User: What is the target, and where does the antibody sit on it?

Advisor: It is the FKBP-type prolyl isomerase domain of trigger factor from Xanthomonas axonopodis pv. citri. The site spans strands and loops that mix hydrophobic and charged side chains.

User: Here are the sequences, numbered sequentially along each chain.

Target: GDLVALETWSQAGDERLPAEGVETGSSVLGSGVMFDQIEKGLEGLTKGEEKTLTVDFPAEWRVPQLAGKTVQVHVKAVEVSEPVLP

Starting antibody Fv: VH: EVQLVQSGAEVKKPGSSVKVSCKASGGGSNRYEISWVRQAPGQGLEWMGVILPKYSVTNYAQKFQGRVTITADESTSTAYMELSSLRSEDTAVYYCARYEIGKEGGELDYWGQGTLVTVSS VL: NFMLTQPHSVSESPGKTVTISCTRSSGSFIDYEIQWYQQRPGSAPTTVIYEGTRRPSGVPDRFSGSIDSSSNSASLTISGLKTEDEADYYCQSYDIQRLIDVFGGGTKLTVL

Modelled complex:
Amino acid sequence: GDLVALETWSQAGDERLPAEGVETGSSVLGSGVMFDQIEKGLEGLTKGEEKTLTVDFPAEWRVPQLAGKTVQVHVKAVEVSEPVLP
Amino acid sequence: EVQLVQSGAEVKKPGSSVKVSCKASGGGSNRYEISWVRQAPGQGLEWMGVILPKYSVTNYAQKFQGRVTITADESTSTAYMELSSLRSEDTAVYYCARYEIGKEGGELDYWGQGTLVTVSS
Amino acid sequence: NFMLTQPHSVSESPGKTVTISCTRSSGSFIDYEIQWYQQRPGSAPTTVIYEGTRRPSGVPDRFSGSIDSSSNSASLTISGLKTEDEADYYCQSYDIQRLIDVFGGGTKLTVL
């Protein structure tokens, strides 16, 4: 499926985001190099499966914790479902 | 200082599309983002999406995924937001906002004057 | 996903101090930047606080921002209230996991 309910946390250098616990939500959608990395990394993910994704953020990204960094994004699939059109 | 000038107000029928432009003038760095934010009458600000023109990176709020396209033309310093399959609830003022990266962060935010799009039959 | 919750409205007399809260439903404000915008009727928003506590050039020092990590909230404080401060105020933060901006619902400040 194309939409995945995830638990996520990220390691950007020495900084863990969030500092404790995990964030929940659906898979990230967008276009461009970093979003292609996320989409490809989530490909084939099944319920309960955990992965660590490597995501390269542009230097011109507004969020300084991520800008210009190679970030390790840890994901766990909670539900995997077919997309619902907007 | 950077100034953002948006295209003029539009009246559209349901089912059509609108394309709003946002031209930057007054100089600025090549390290920036353009966000689009709308505001329906009497309502709050609603983020629609962003483009980083240098990298051709876009991201959209899920609510607008599939209906919104944000583009930029660096040669004219102009960003565009196109919203398709318009409905009456898309009636709003559409703002562009520019964030310049590499100084002290958010104090470099610039907003266009807004473009009223009215969707009615 | 997280939400930013603001009071719907606040009011206070000229010369007094008002505080507008913004509560993040998940994730810590210490981990993420927060901005505050002022929008007067008929105008585009303008930034009054960025990075939680900093003022852009031209914003009076009677505007201040703070973050309380224990309650996971941010506050915009306006002292010495003036009638020109009557406006809508929005907090905004970035959702690092979804890579989107999130606005609070806005607070209408009435200066009586």

How are mutants judged?

Advisor: Each is compared with the template, the best design so far. All structures and outcomes come from computed predictions of the interface, not from measurements. HC and LC mark the antibody's heavy and light chains; unmarked residues are the target's.

User: What do HC L52G, Y55F and N59Q do?

Advisor: HC Leu52 rests on Trp61, HC Tyr55 contacts Pro58 and hydrogen-bonds to Glu60, and HC Asn59 meets Phe35. The modelled interface deteriorates. No reliable pose emerges, though losing the leucine's bulk and the tyrosine's hydroxyl may contribute.

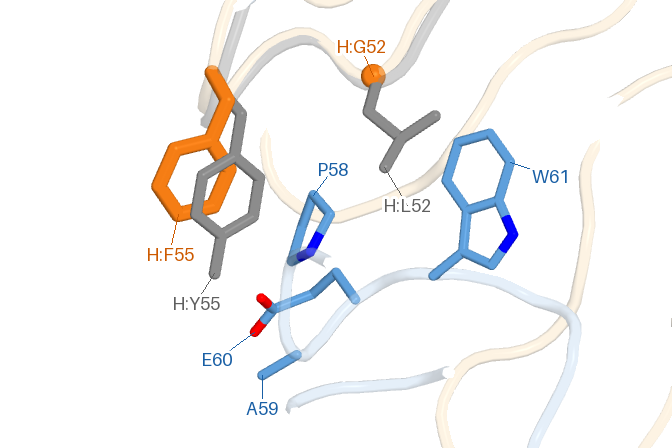
HC Y55F and L52G are overlaid on the template's pose near Pro58, Glu60 and Trp61, with old side chains gray, new ones orange and target residues blue. These views use one predicted model apiece and draw its polar contacts as dashes; the text goes by what most predictions agree on, which may be fewer bonds.

User: And LC S26T with Y94V?

Advisor: LC Ser26 grazes Glu23, while LC Tyr94 hydrogen-bonds to Trp61 and lies against it and Val63. With this pair the modelled interface deteriorates. The new contacts are uncertain, but valine probably lacks the tyrosine's reach.

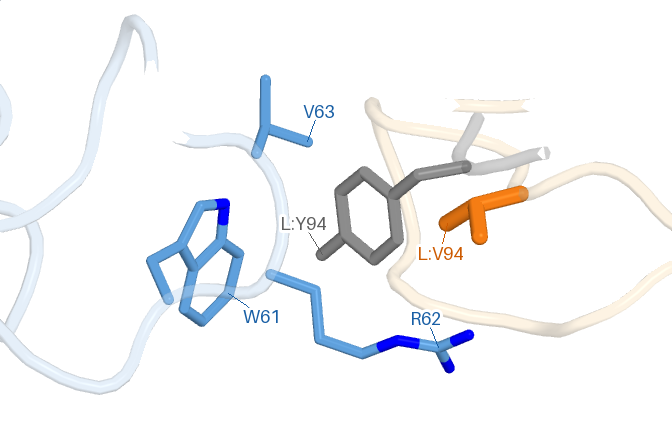
LC Y94V is shown beside Trp61, Arg62 and Val63.

User: What about HC E33G and Y55R?

Advisor: HC Glu33 forms a salt bridge with Arg62, and HC Tyr55 touches Pro58 and Glu60. The modelled interface deteriorates, leaving no dependable pose. Glycine cannot pair with Arg62, which is one possible cause.

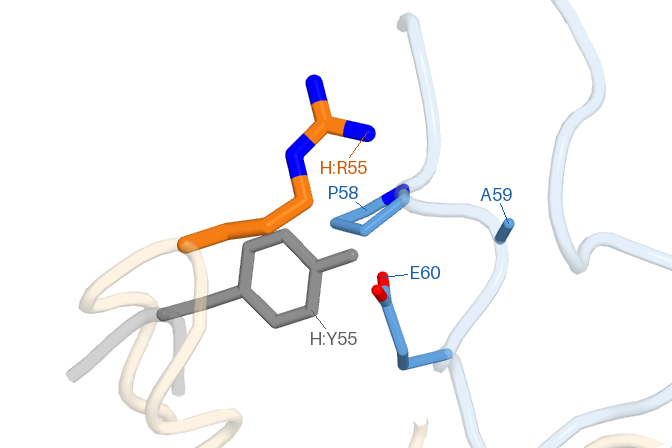
HC Y55R appears with Pro58, Ala59 and Glu60.

User: HC Y99W with LC Q97F?

Advisor: HC Tyr99 leans on Arg62; LC Gln97 hydrogen-bonds to Thr8, Ser10 and the Leu17 backbone. Here the modelled interface deteriorates. The placement is unresolved, but phenylalanine's inability to make those bonds may matter.

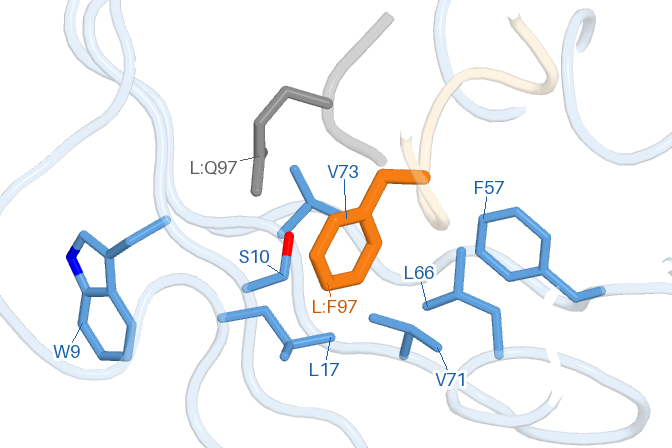
LC Q97F is laid onto the template's pose near Trp9, Ser10 and Leu17.

User: How does HC I101D fare with LC Y94V?

Advisor: HC Ile101 sits against Glu60, and LC Tyr94 against Trp61 and Val63. The modelled interface deteriorates, with no trustworthy geometry. Aspartate might repel Glu60, although the valine could explain the loss by itself.

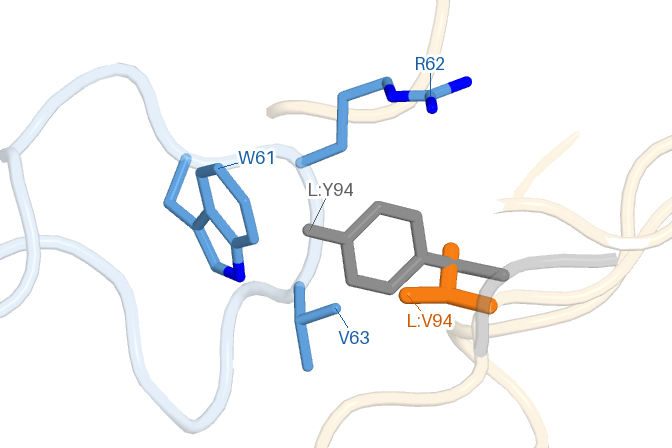
LC Y94V is drawn with Trp61, Arg62 and Val63.

User: And HC R31L with K54H?

Advisor: HC Arg31 and HC Lys54 both form salt bridges with Glu60. Once they are replaced, the modelled interface deteriorates. The pose is uncertain; removing both positive charges at once plausibly weakens attraction to that glutamate.

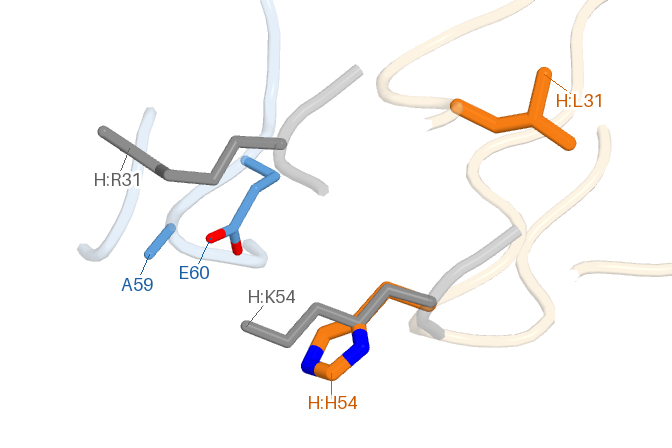
HC R31L and K54H are superimposed on the template's pose by Ala59 and Glu60.

User: What of HC R31L and I101M, plus LC Y94F?

Advisor: Both HC residues contact Glu60, and LC Tyr94 hydrogen-bonds to Trp61. The modelled interface deteriorates. Without a credible pose, the lost charge, altered shape and missing hydroxyl all remain candidates.

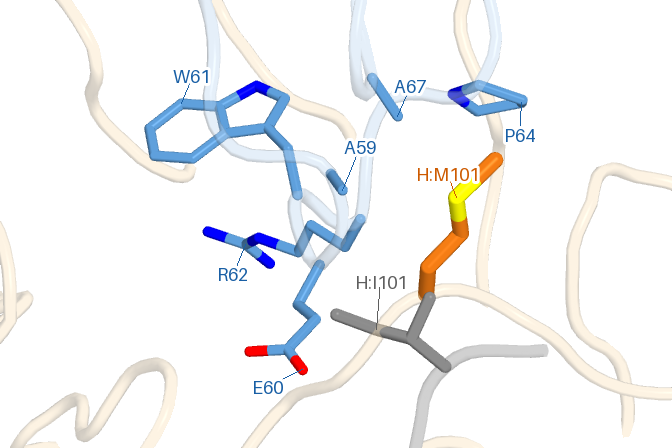
HC I101M is shown near Glu60, Trp61 and Arg62.

User: HC R31Y with LC S26T and R98K?

Advisor: HC Arg31 pairs with Glu60, LC Ser26 brushes Glu23, and LC Arg98 hydrogen-bonds to the backbone of the target's Ser26. Although both LC changes are conservative, the modelled interface deteriorates. No reliable contacts are available to explain why.

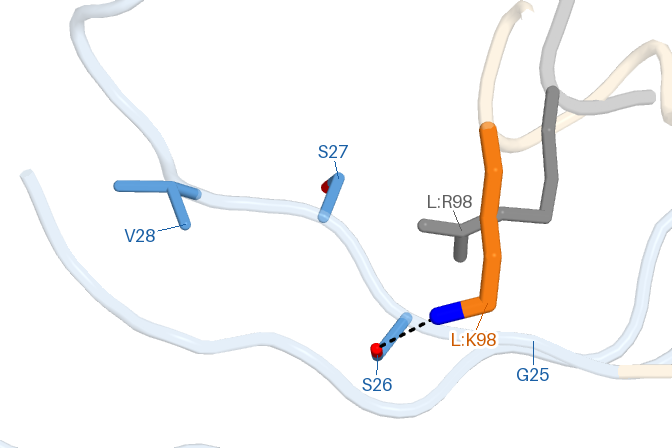
LC R98K appears beside the target's Gly25, Ser26 and Ser27.

User: What happens with HC E33Y and LC Y94M?

Advisor: HC Glu33 holds Arg62, while LC Tyr94 covers its neighbors Trp61 and Val63. The modelled interface deteriorates and the pose is unclear, perhaps because both chains lose polar bonds to the same loop.

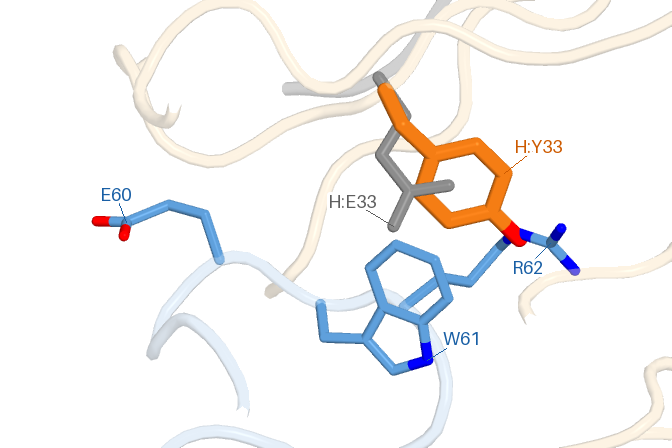
HC E33Y is overlaid on the template's pose near Glu60, Trp61 and Arg62.

User: And HC E33H with LC D31I?

Advisor: HC Glu33 pairs with Arg62, and LC Asp31 hydrogen-bonds to the Ala19 backbone. For this mutant the modelled interface deteriorates. Its arrangement is doubtful, but losing either carboxylate could be responsible.

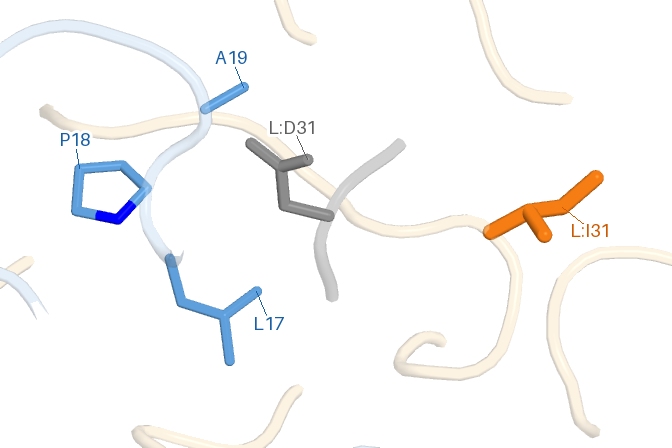
LC D31I is placed on the template's pose by Leu17, Pro18 and Ala19.

User: What about LC D95Y and Q97H?

Advisor: LC Asp95 has no consistent target contact; LC Gln97 bonds to Thr8, Ser10 and Leu17. The modelled interface improves greatly, and this mutant becomes the template.

LC Tyr95 now rests on Glu23. LC His97 lies along Thr8, Trp9 and Ser10 and hydrogen-bonds to Ser10 and Glu23, with a backbone bond to Glu23 too. Histidine probably suits these strands by offering a flat ring that, unlike phenylalanine's, has polar nitrogens, though neither change is isolated.

The pose also shifts. LC Ile96 gains Pro18, HC Leu52 moves from Trp61 to Glu60, and HC Arg31 trades its Glu60 salt bridge for a bond to the Ala59 backbone.

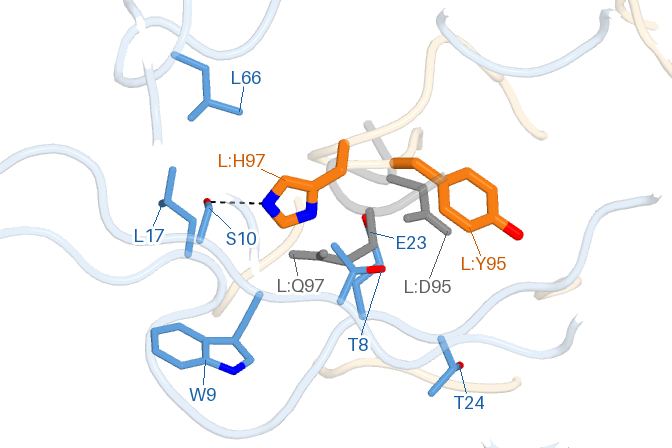
LC Q97H and D95Y are shown with Thr8, Trp9, Ser10 and Glu23.

User: How do HC Y32R and E33K compare with that template?

Advisor: HC Tyr32 skims Glu60, and HC Glu33 still pairs with Arg62. The modelled interface deteriorates sharply. Neither new residue keeps a stable contact, and the pose moves: HC Arg31 loses its Ala59 bond, while HC Leu52 and HC Ile101 leave Glu60. Added positive charge likely repels Arg62.

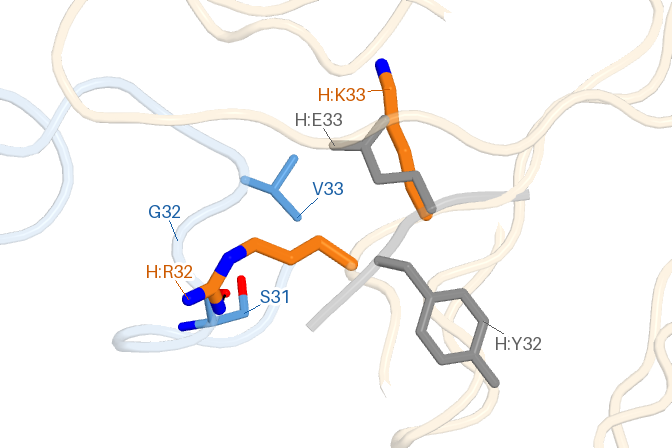
HC E33K and Y32R are shown with Ser31, Gly32 and Val33, the template laid onto the mutant's pose.

User: HC Y55S with Y99W?

Advisor: HC Tyr55 lies against Pro58 and Glu60, and HC Tyr99 against Arg62. The modelled interface is essentially unchanged, so the template stays. HC Trp99 keeps the Arg62 contact, and HC Ser55 makes a backbone hydrogen bond to Glu60 that may offset the missing ring.

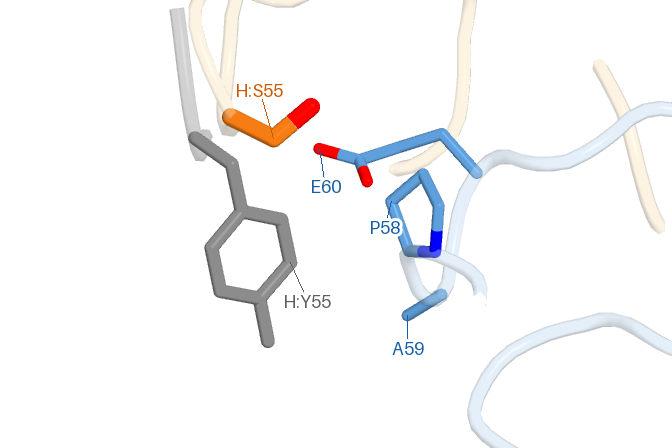
HC Y55S is drawn beside Pro58, Ala59 and Glu60.

User: And HC Y99D with LC R98T?

Advisor: HC Tyr99 touches Arg62; LC Arg98 contacts the target's Ser26 and bonds to its backbone. The modelled interface holds about level, and neither change is kept. HC Asp99 finds no lasting partner, and LC Thr98 only brushes Phe35 and Trp61. New hydrogen bonds, from HC Thr58 to Ser31 and HC Asn59 to Gly30, may compensate.

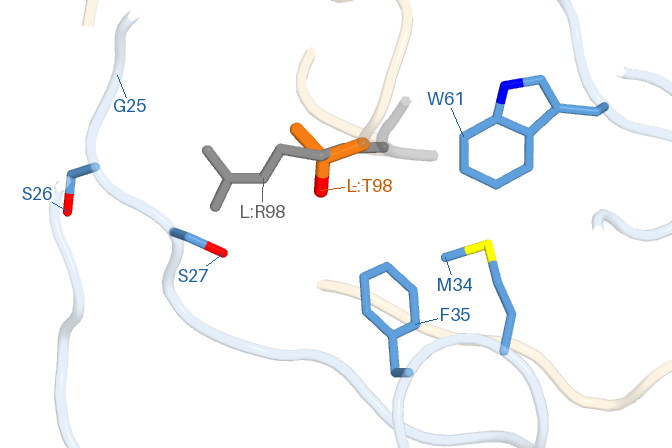
LC R98T appears with the target's Ser26, Phe35 and Trp61.

User: What of HC Y99W with LC R98F?

Advisor: The old residues meet Arg62 and the target's Ser26, respectively. Little changes in the modelled interface's quality, and the template stands. HC Trp99 stays on Arg62, while LC Phe98 settles against Leu6, Glu23 and Gly25, apparently exchanging a hydrogen bond for comparable packing.

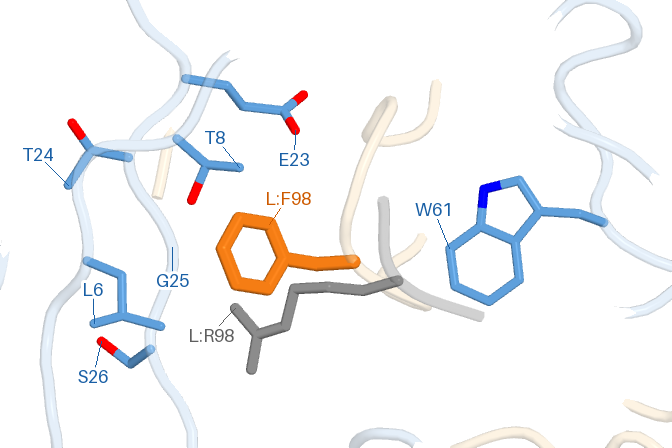
LC R98F is shown near Leu6, Glu23 and Gly25.

User: HC Y32L and Y55S, with LC R98E?

Advisor: HC Tyr32 grazes Glu60, HC Tyr55 contacts Pro58 and Glu60, and LC Arg98 bonds to the target's Ser26. The modelled interface improves, making this the template. HC Leu32 still only skims Glu60, and HC Ser55 makes its backbone bond there. LC Glu98 lies against Met34 and hydrogen-bonds to the Phe35 backbone. A carboxylate suits a backbone amide, which may help, but the gain belongs to the three changes together.

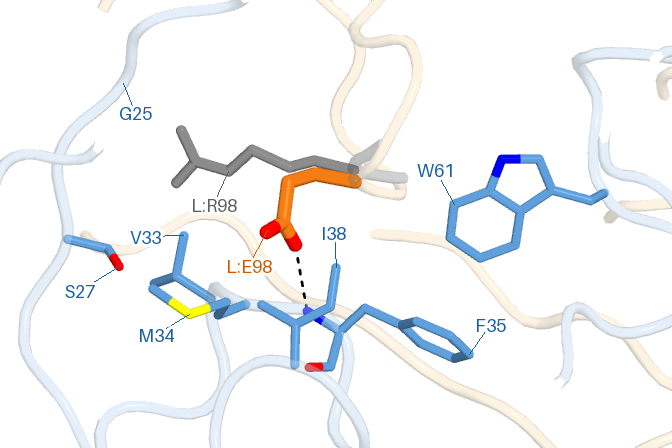
LC R98E is drawn with Val33, Met34 and Phe35.

User: Which design is best overall?

Advisor: That one, carrying HC Y32L and Y55S with LC D95Y, Q97H and R98E. Its predicted interface is confident and far better than the starting one.

Final sequence: VH: EVQLVQSGAEVKKPGSSVKVSCKASGGGSNRLEISWVRQAPGQGLEWMGVILPKSSVTNYAQKFQGRVTITADESTSTAYMELSSLRSEDTAVYYCARYEIGKEGGELDYWGQGTLVTVSS VL: NFMLTQPHSVSESPGKTVTISCTRSSGSFIDYEIQWYQQRPGSAPTTVIYEGTRRPSGVPDRFSGSIDSSSNSASLTISGLKTEDEADYYCQSYYIHELIDVFGGGTKLTVL

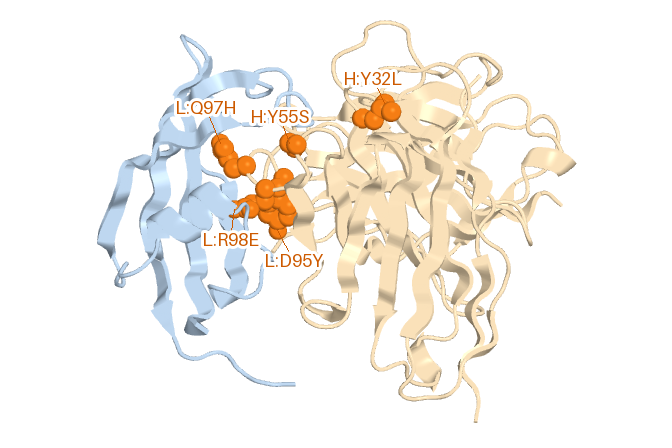
The whole final complex shows the target in pale blue, the antibody in pale orange and the changed side chains as orange spheres.

User: What does this target want from a binder?

Advisor: The predictions favor polar rings against the strands: LC His97 at Ser10 and Glu23, with LC Tyr95 alongside. Hydrophobic LC Ile96 and LC Leu99 cover Leu17, Pro18, Val63 and Trp61. Acidic HC Glu33 and LC Asp101 pair with Arg62, while LC Tyr94 and HC Ile101 pack against that loop.

HC position 55 can be as small as serine, and HC 99 and LC 98 accept varied side chains, with glutamate at LC 98 in the best combination.

The predictions disfavor replacing HC Glu33, especially with added positive charge, replacing LC Tyr94 or HC Arg31, and putting a nonpolar ring at LC 97. Each of these warnings rests on mutants with several changes.